Side-chain swaps in a minibinder against an archaeal nucleotidyltransferase domain

The target is the polymerase beta nucleotidyltransferase domain-containing protein from Candidatus Bathyarchaeota.

Target sequence: MNLEKLRRIVEKICSKANCVYAILFGSYANGKIKDYSDIDLAVYFSDVKNDYMDTALNLAFKLEEALGRKVDVIPLNIADSIIKYEVFTHGILLYCTNHTKYFDDHVNAIDEYLDFKPCFERFYRKNLREI

Starting binder, 89 residues: SMSEDELIAIAAAMAEAVYQNYRGEPSGGDPAEALANATPEELREIARIFEELIREDPDLDPGSLLAEQLRIRVRYLRVRAAQLERRRQ

Predicted structure:
Amino acid sequence: MNLEKLRRIVEKICSKANCVYAILFGSYANGKIKDYSDIDLAVYFSDVKNDYMDTALNLAFKLEEALGRKVDVIPLNIADSIIKYEVFTHGILLYCTNHTKYFDDHVNAIDEYLDFKPCFERFYRKNLREI
Amino acid sequence: SMSEDELIAIAAAMAEAVYQNYRGEPSGGDPAEALANATPEELREIARIFEELIREDPDLDPGSLLAEQLRIRVRYLRVRAAQLERRRQ
Repeated sequence: MNLEKLRRIVEKICSKANCVYAILFGSYANGKIKDYSDIDLAVYFSDVKNDYMDTALNLAFKLEEALGRKVDVIPLNIADSIIKYEVFTHGILLYCTNHTKYFDDHVNAIDEYLDFKPCFERFYRKNLREI
Repeated sequence: SMSEDELIAIAAAMAEAVYQNYRGEPSGGDPAEALANATPEELREIARIFEELIREDPDLDPGSLLAEQLRIRVRYLRVRAAQLERRRQ
């Protein structure tokens, strides 16, 4: 399945749900897509009553029915900083109704992760040393 | 502050990381960590350089999902710069 077809299906289903934005991540997003690979989506939902996991499971079920393959949906509303960092850094934005919210969350996710990983700022130094 | 050559190197590394991720190739690093200490002025200059790299890439279809993901990174840099500048003022 190509990414443009996946985007259209995700847009159609997410537009009928409480989705603010949806990001494809994991192996499907990294170009190592195999015909049998699971699809991993991270979704930020509109305010729902503390049942984000149930909302994510319902959306996953609808997407699986439409796509004919397993879909995992992770609710970004309750995701930890490591997952948010992976999603925003390596993911592909497929659906968005509030770009201001998306970009604020993107910047905040990077800041939260860097607060957890102070010793890993050495990536910049390592690249300079290798020159 | 970073030199012009360092800003160009960061912009090029960011673009390459997106290309590698889209192609399913291993990436050499995480460009977000390289930007941790950048000033708003440096972020805007990296964004300008990155945007120029996108425009000048003869192999990039400007209507593709890849091009959209690259433009998202440019906007990320500009939003980050604006937020940092607001905190200083």

All structures here are predicted, and every binding outcome is computed from them rather than measured.

The first variant combines Gly24Asn, in a binder loop, with Leu65Pro, in helix 4. Predicted binding deteriorates sharply, so the starting design remains the template, meaning the best design so far. Gly24 only grazes the target's Asn30, Gly31 and Lys32, while Leu65 rests against its Leu3 and Arg7. The variant finds no reliable binding position. Proline lacks the amide hydrogen that helices use for hydrogen bonding, making it a natural suspect, but the two swaps can't be separated.

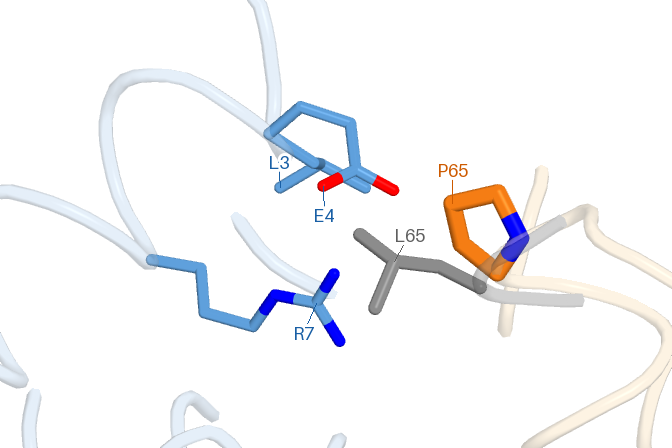
Leu65Pro laid onto the earlier pose near Leu3, Glu4 and Arg7, with the old side chain gray, the new one orange and target residues blue. Here and below, any dashes link polar atoms that lie close in one sampled model; a bond that most other predictions lack is treated as absent in the text.

Next come Met2Leu, at the binder's N-terminus, and Ile72Leu, in helix 4. In the modelled complex, this variant binds more favorably, and it becomes the template. Position 2 has no lasting target contact either way. Ile72 lies against the target's Leu93, Tyr102 and Phe103, and leucine keeps Leu93 and Phe103. Leucine suits a helix better and may fit this hydrophobic patch more comfortably, although Met2Leu could contribute.

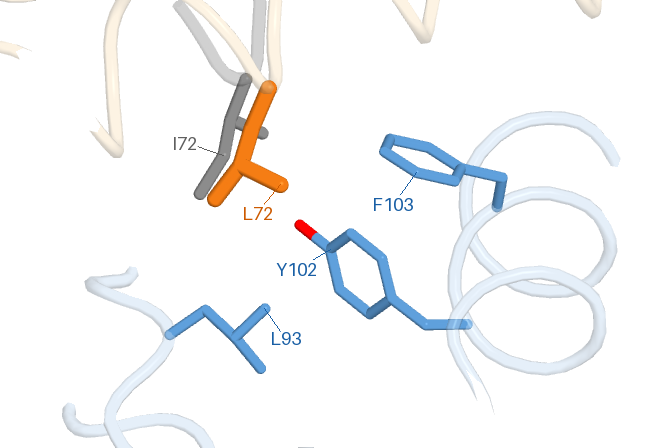
Ile72Leu beside the target's Leu93, Tyr102 and Phe103.

With Gln69Trp and Leu72Ala, both in helix 4, there is reason to expect much weaker binding. The template stays. Gln69 sits against the target's Ile92 and hydrogen-bonds to the backbone of Leu93, in a strand. Tryptophan is probably a poor substitute for that slim polar side chain, and alanine gives up most of Leu72's hydrophobic surface. Either could explain why no dependable pose emerges.

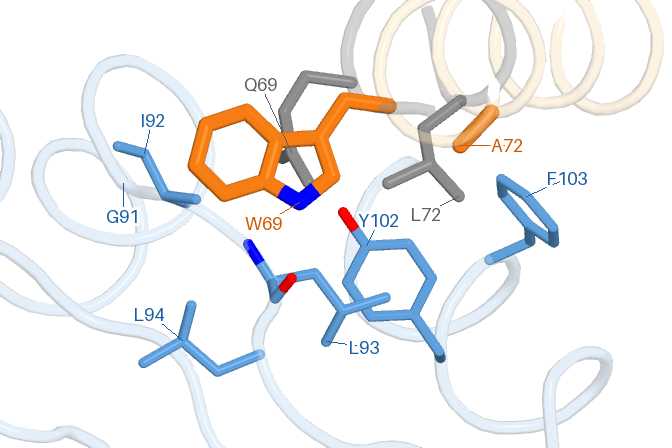
Gln69Trp and Leu72Ala laid onto the earlier pose, near the target's Ile92, Leu93 and Phe103.

Tyr76Phe, further along helix 4, is predicted to boost binding and is carried forward. Both rings lie against the target's His106, Val107 and Ile110, and the binder's Ala32 picks up a contact with target Tyr85. The swap removes only a hydroxyl, so my reading is that this largely nonpolar surface prefers a ring with no polar group to satisfy.

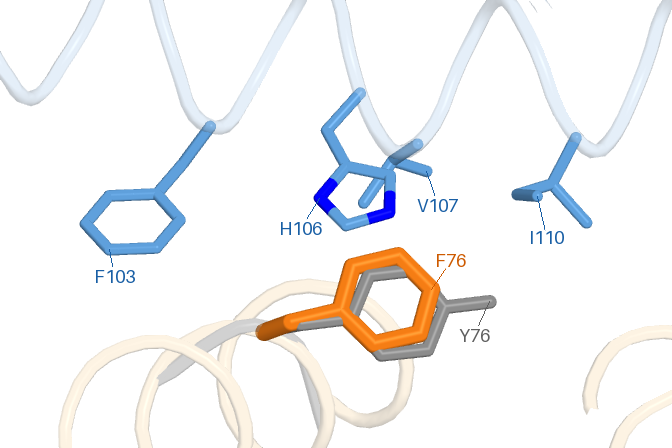
Tyr76Phe with the target's His106, Val107 and Ile110.

With Ala17Gln in helix 1 and Arg75Gln in helix 4, the modelled grip tightens greatly, giving a new template. Gln17 just reaches the target's Thr89 and His90, where alanine had no steady contact, and Gln75 leans on target Phe103 as arginine did. Binder Tyr22 and Arg23 gain backbone hydrogen bonds to the target's Gly31 and Asn30, respectively, while binder Asn21 loses its bond to the His90 backbone. Helix 1 may be seating better, but neither swap can claim the gain alone.

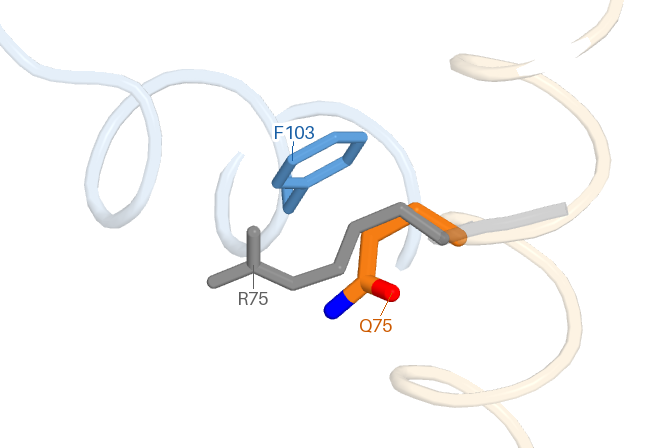
Arg75Gln next to the target's Phe103.

Asn21Gly in helix 1 and Ala32Gln in helix 2 together lower predicted affinity relative to the template, and are dropped. In the template, Asn21 hydrogen-bonds with the target's Tyr28, Thr89 and His90, and glycine keeps none of this. Position 32 trades target Tyr113 for Tyr85 and Ile110. The backbone bonds of binder residues 22 and 23 disappear too, as does the salt bridge from binder Asp30 to target Lys117. Losing asparagine's polar network is a plausible cause.

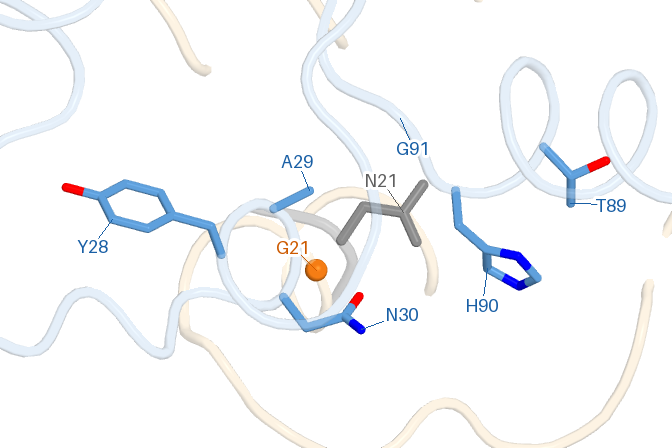
Asn21Gly near the target's Tyr28, Thr89 and His90.

After Arg23Phe, at the end of helix 1, computed binding falls steeply, and the template is unchanged. Arg23 meets the target's Asn30 backbone to backbone, whereas phenylalanine makes no steady contact. Binder Tyr22 lets go of target Gly31 and the Asp30 salt bridge breaks, though binder Arg73 gains a bond to the target's Phe88 backbone. Since the original contact is through the main chain, the ring may act indirectly by shifting this segment.

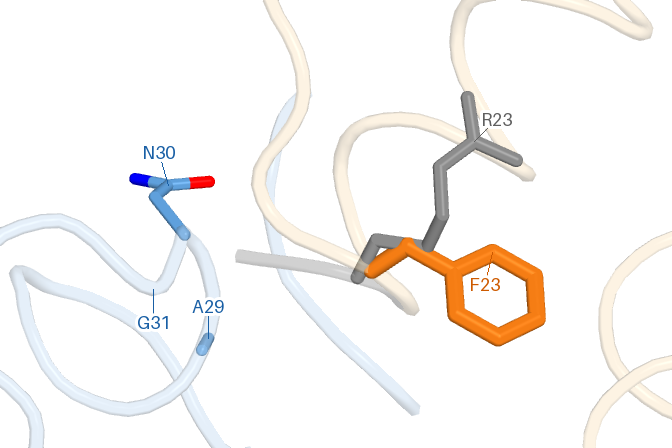
Arg23Phe beside the target's Ala29, Asn30 and Gly31.

The Arg80Leu variant, in helix 4, binds about as favorably as the template in the model, and isn't kept. Arginine's salt bridge to the target's Asp111 gives way to leucine packing against Val107, and binder Gln83 also loses its hydrogen bond to Asp111. The hydrophobic contact seems to roughly repay the polar ones.

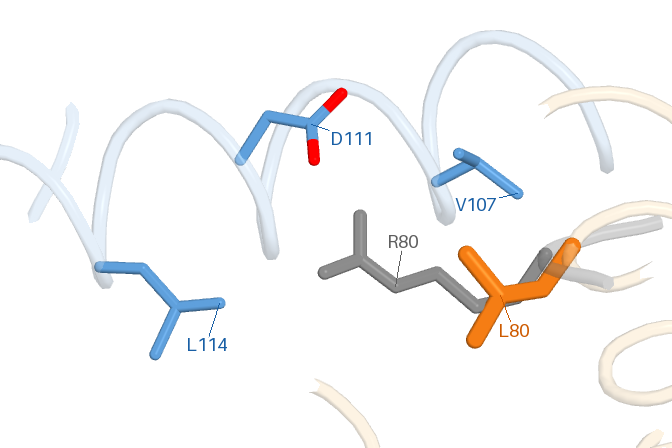
Arg80Leu with the target's Val107, Asp111 and Leu114.

Tyr22Ile in helix 1 with Glu33Gln in helix 2 is expected to make binding far weaker, so the template holds. Tyr22 touches the target's Leu3 and Gly31 and bonds to the Gly31 backbone. Isoleucine keeps Leu3 but exchanges Gly31 for Ile92. Gln33 removes a negative charge near target Glu121, which ought to help, yet it only brushes Leu114 and Lys117. Binder residues 23, 30 and 32 also lose contacts. I suspect the loss of the tyrosine, though it isn't tested alone.

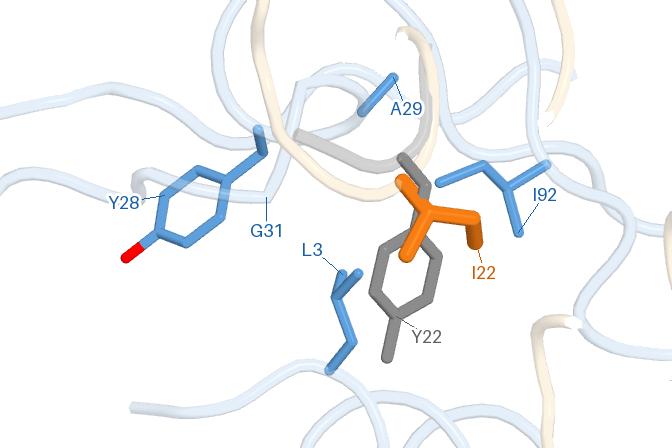
Tyr22Ile among the target's Leu3, Gly31 and Ile92.

In this binder, Gln17His in helix 1 plus Val79Thr in helix 4 reduces predicted binding, and neither is kept. His17 settles against the target's Thr89, which glutamine only skimmed, while binder residues 22 and 23 lose their hold on the target's Asn30–Gly31 stretch. Thr79 touches target Phe103 and Val107 just as valine does, but it brings a hydroxyl to a greasy spot, which may be part of the cost.

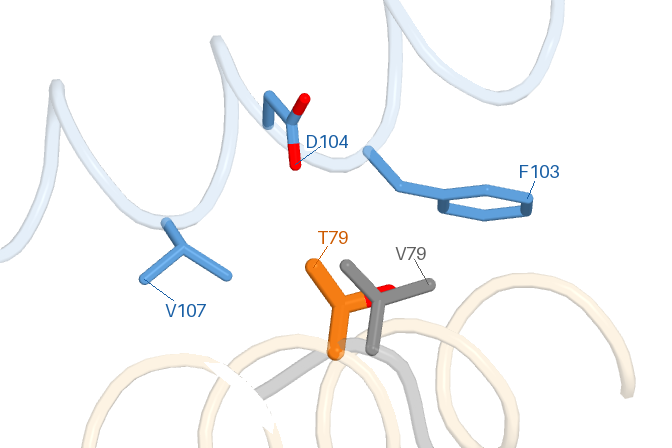
Val79Thr by the target's Phe103, Asp104 and Val107.

The predicted grip of the variant with Arg23Leu in helix 1 and Ala36Gly in helix 2 loosens, leaving the template in place. Leu23 preserves the backbone bond to the target's Asn30. Gly36, however, loses alanine's contact with target Leu114, and binder Asp30 and Ala32 part from target Lys117 and Tyr113. These losses cluster in helix 2, which glycine may destabilize, though Leu23 could share the blame.

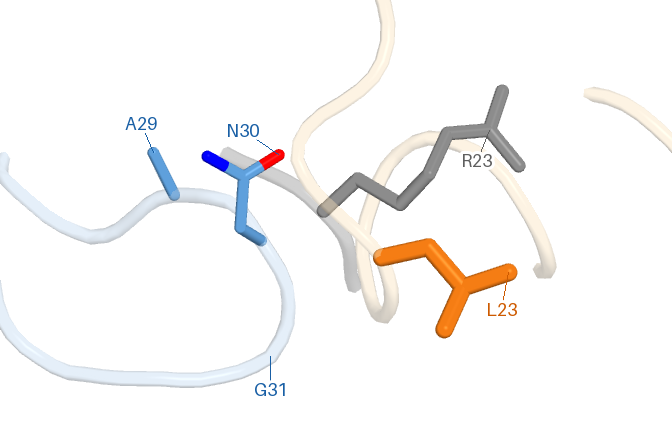
Arg23Leu near the target's Ala29, Asn30 and Gly31.

Against the template, Leu72Tyr in helix 4 lowers computed affinity and is set aside. Tyrosine retains the target's Leu93 and Phe103 and adds His99, but binder Gln83 loses target Val107 and Asp111, and binder Ala32 loses Tyr113. The bulkier ring perhaps nudges the binder out of position, so reaching another residue need not mean a better fit.

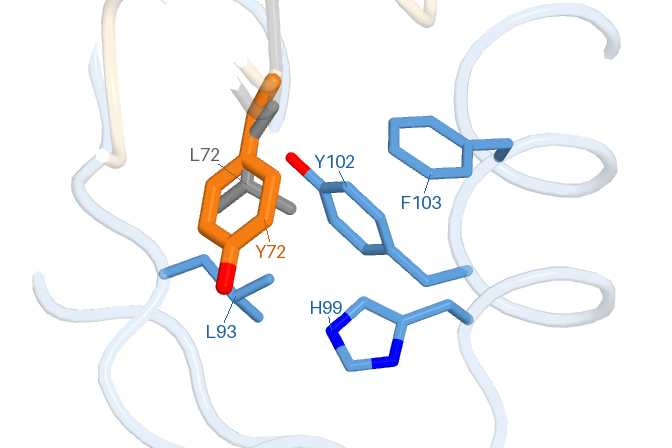
Leu72Tyr with the target's Leu93, His99 and Phe103.

Following Leu65Met and Leu72Ala, both in helix 4, predicted binding deteriorates drastically. The template stands. Leu65 nestles against the target's Leu3, Arg7 and Ile92 and Leu72 against Leu93 and Phe103, but the variant has no trustworthy pose. Methionine is a fairly mild replacement, and both variants with Ala72 end this way, which suggests without proving that position 72 needs hydrophobic bulk.

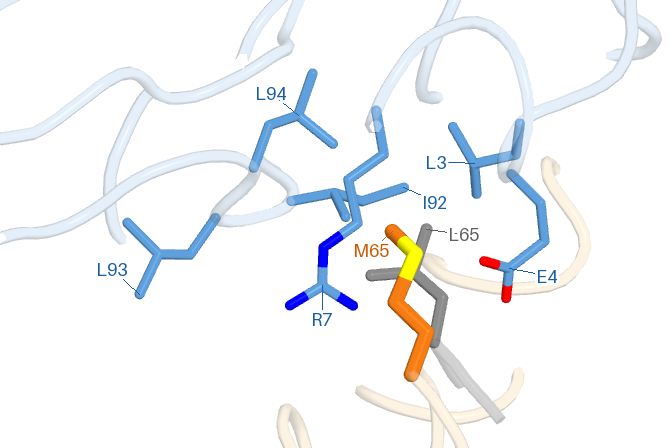
Leu65Met laid onto the earlier pose, near the target's Leu3, Arg7 and Ile92.

A variant with Ala12Arg in helix 1 and Arg55Glu in helix 3 is modelled to bind about as well as the template, and isn't adopted. Neither position has steady target contact before or after. Binder Asp30 gains packing against target Tyr85, while residues 22 and 23 lose their backbone bonds to the target. Those bonds therefore seem dispensable, and their loss alone may not explain the earlier setbacks.

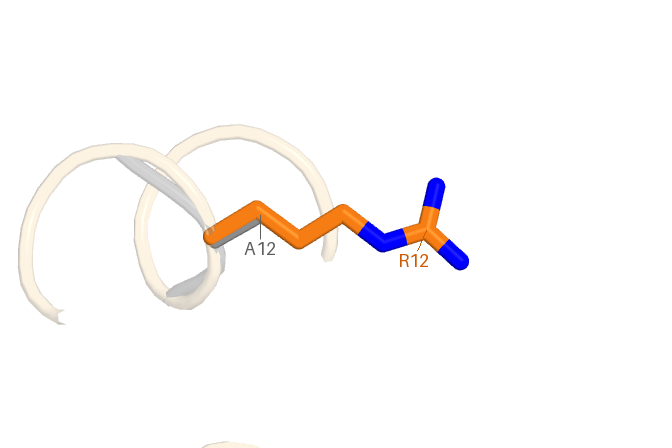
Ala12Arg, with the old binder laid onto the new pose and no target residue close enough to draw.

Asp30Glu and Ala32Leu, both in helix 2, should by prediction leave binding roughly unchanged, so the template stays. Asp30 bonds to the target's Tyr85 and Lys117. The longer glutamate gives up Lys117, keeps Tyr85, hydrogen-bonds to Thr89 and His106, and touches Ile110. Leu32 adds target Leu114 to alanine's Tyr113 contact, while binder Arg73 loses its bond to the Thr89 backbone. The gains and losses apparently cancel.

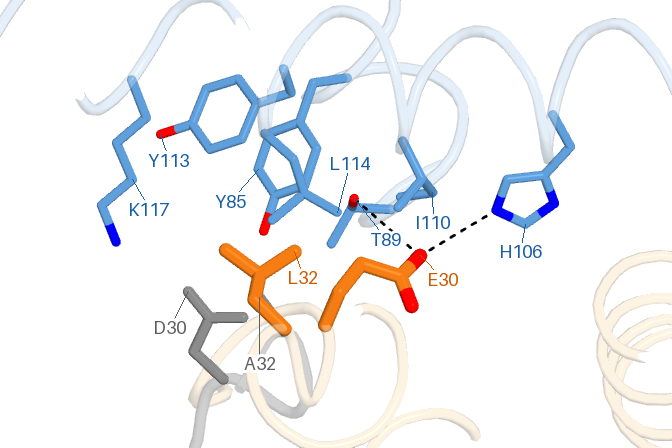
Asp30Glu and Ala32Leu, with the old binder laid onto the new pose, near the target's Tyr85, Thr89, Tyr113 and Lys117.

Asn21Leu in helix 1 with Gln69Glu in helix 4 reduces modelled binding, and the pair is discarded. Leu21 lies against the target's His90 and Ile92 but makes none of asparagine's hydrogen bonds. Glu69 keeps a bond to the target's Leu93 backbone and loses the Ile92 packing. Both replacements of Asn21 remove its polar contacts and both variants fare worse, though each includes a second swap.

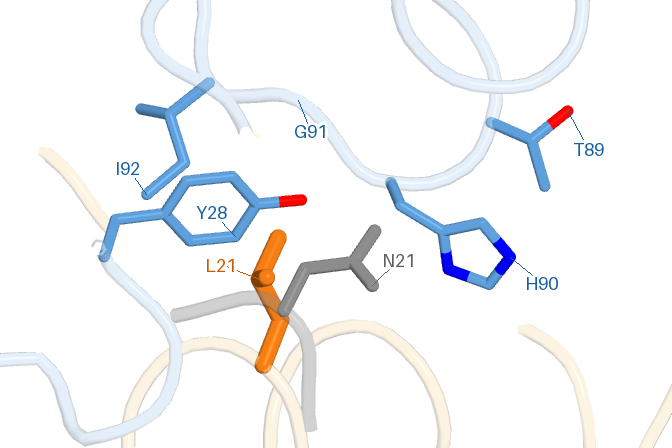
Asn21Leu beside the target's Tyr28, Thr89, His90 and Ile92.

Pairing Arg23Leu in helix 1 with Ala32Gly in helix 2 loosens the computed grip severely, and the template is retained. This time Leu23 loses the bond to the target's Asn30, and Gly32 leaves target Tyr113, only skirting Tyr85 and Ile110. Binder Tyr22 and Asp30 lose contacts too. Leu23 kept its bond alongside Gly36, so the glycine's position may matter, although every variant lacking Arg23 has scored below the template.

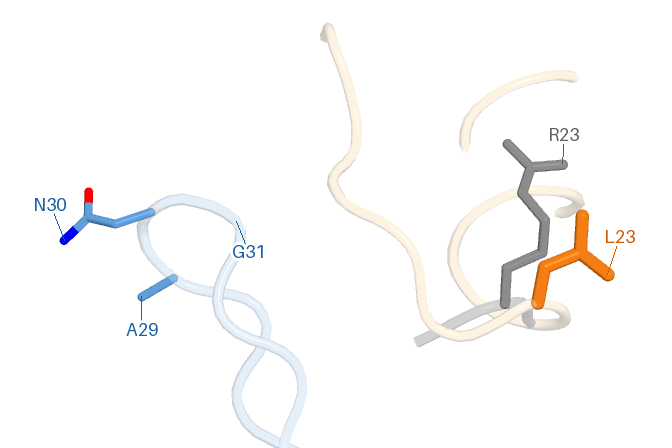
Arg23Leu next to the target's Ala29, Asn30 and Gly31.

Relative to the template, Arg71Tyr and Gln83Lys, both in helix 4, raise predicted affinity, and both are kept. Position 71 has no steady target contact with either side chain. Lys83 preserves glutamine's packing on the target's Val107 and its hydrogen bond to Asn108, and turns the hydrogen bond with Asp111 into a salt bridge. That charge pairing is the likeliest explanation, although Tyr71 may contribute. The gain comes despite lost contacts at binder residues 22, 23 and 30.

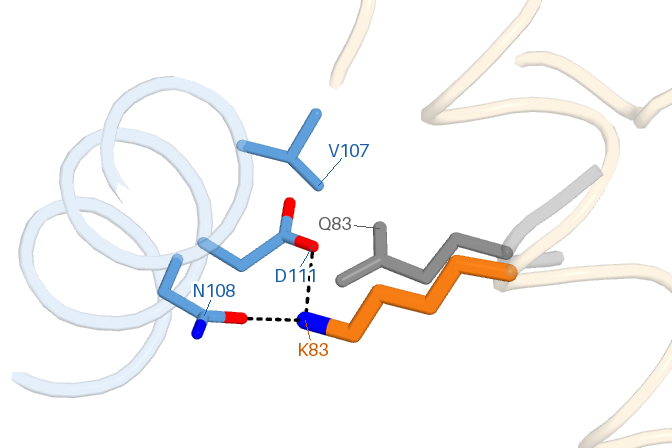
Gln83Lys with the target's Val107, Asn108 and Asp111.

This variant is the best overall, with a confidently modelled interface and far better predicted binding than the start. It carries Met2Leu, Ala17Gln, Arg71Tyr, Ile72Leu, Arg75Gln, Tyr76Phe and Gln83Lys.

Final binder: SLSEDELIAIAAAMAEQVYQNYRGEPSGGDPAEALANATPEELREIARIFEELIREDPDLDPGSLLAEQLYLRVQFLRVRAAKLERRRQ

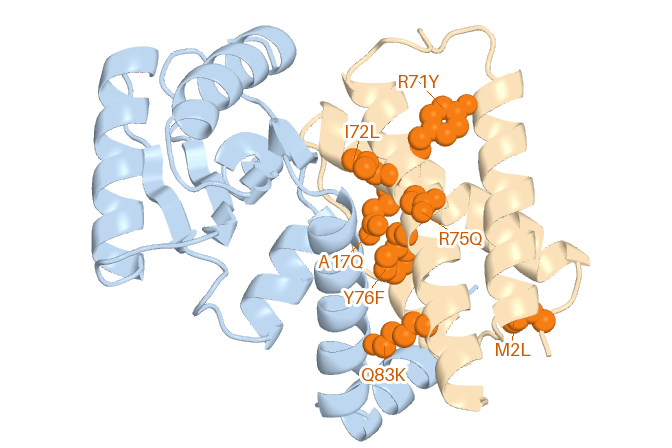
The whole final complex, with the target pale blue, the binder pale orange and side chains that differ from the start as orange spheres.

For this target, the predictions favor an interface carried by helix 4, with a hydrophobic face. Binder Leu65 covers the target's Leu3 and Arg7, Leu72 covers Leu93 and Phe103, Phe76 covers His106, Val107 and Ile110, and Val79 covers Phe103 and Val107. Position 72 does best with a medium aliphatic side chain, and position 76 with a ring lacking the hydroxyl.

Around that face, the models favor matched polar groups. Binder Gln69 and Arg73 bond to the target's backbone, Glu68 pairs with target Arg7, and Lys83 and Arg80 pair with target Asp111, though leucine does about as well at 80. Gln75 rests on target Phe103. In helix 1, the favored set is a hydrogen-bonding Asn21 by the target's Thr89 and His90, Tyr22 against its Leu3, and Arg23.

The clearest things to avoid, going by single-swap predictions, are phenylalanine at binder position 23 and tyrosine at 72. Paired swaps also argue, less firmly, against proline at 65, tryptophan or glutamate at 69, alanine at 72, threonine at 79, glycine in helix 2, and replacing Asn21 or Tyr22.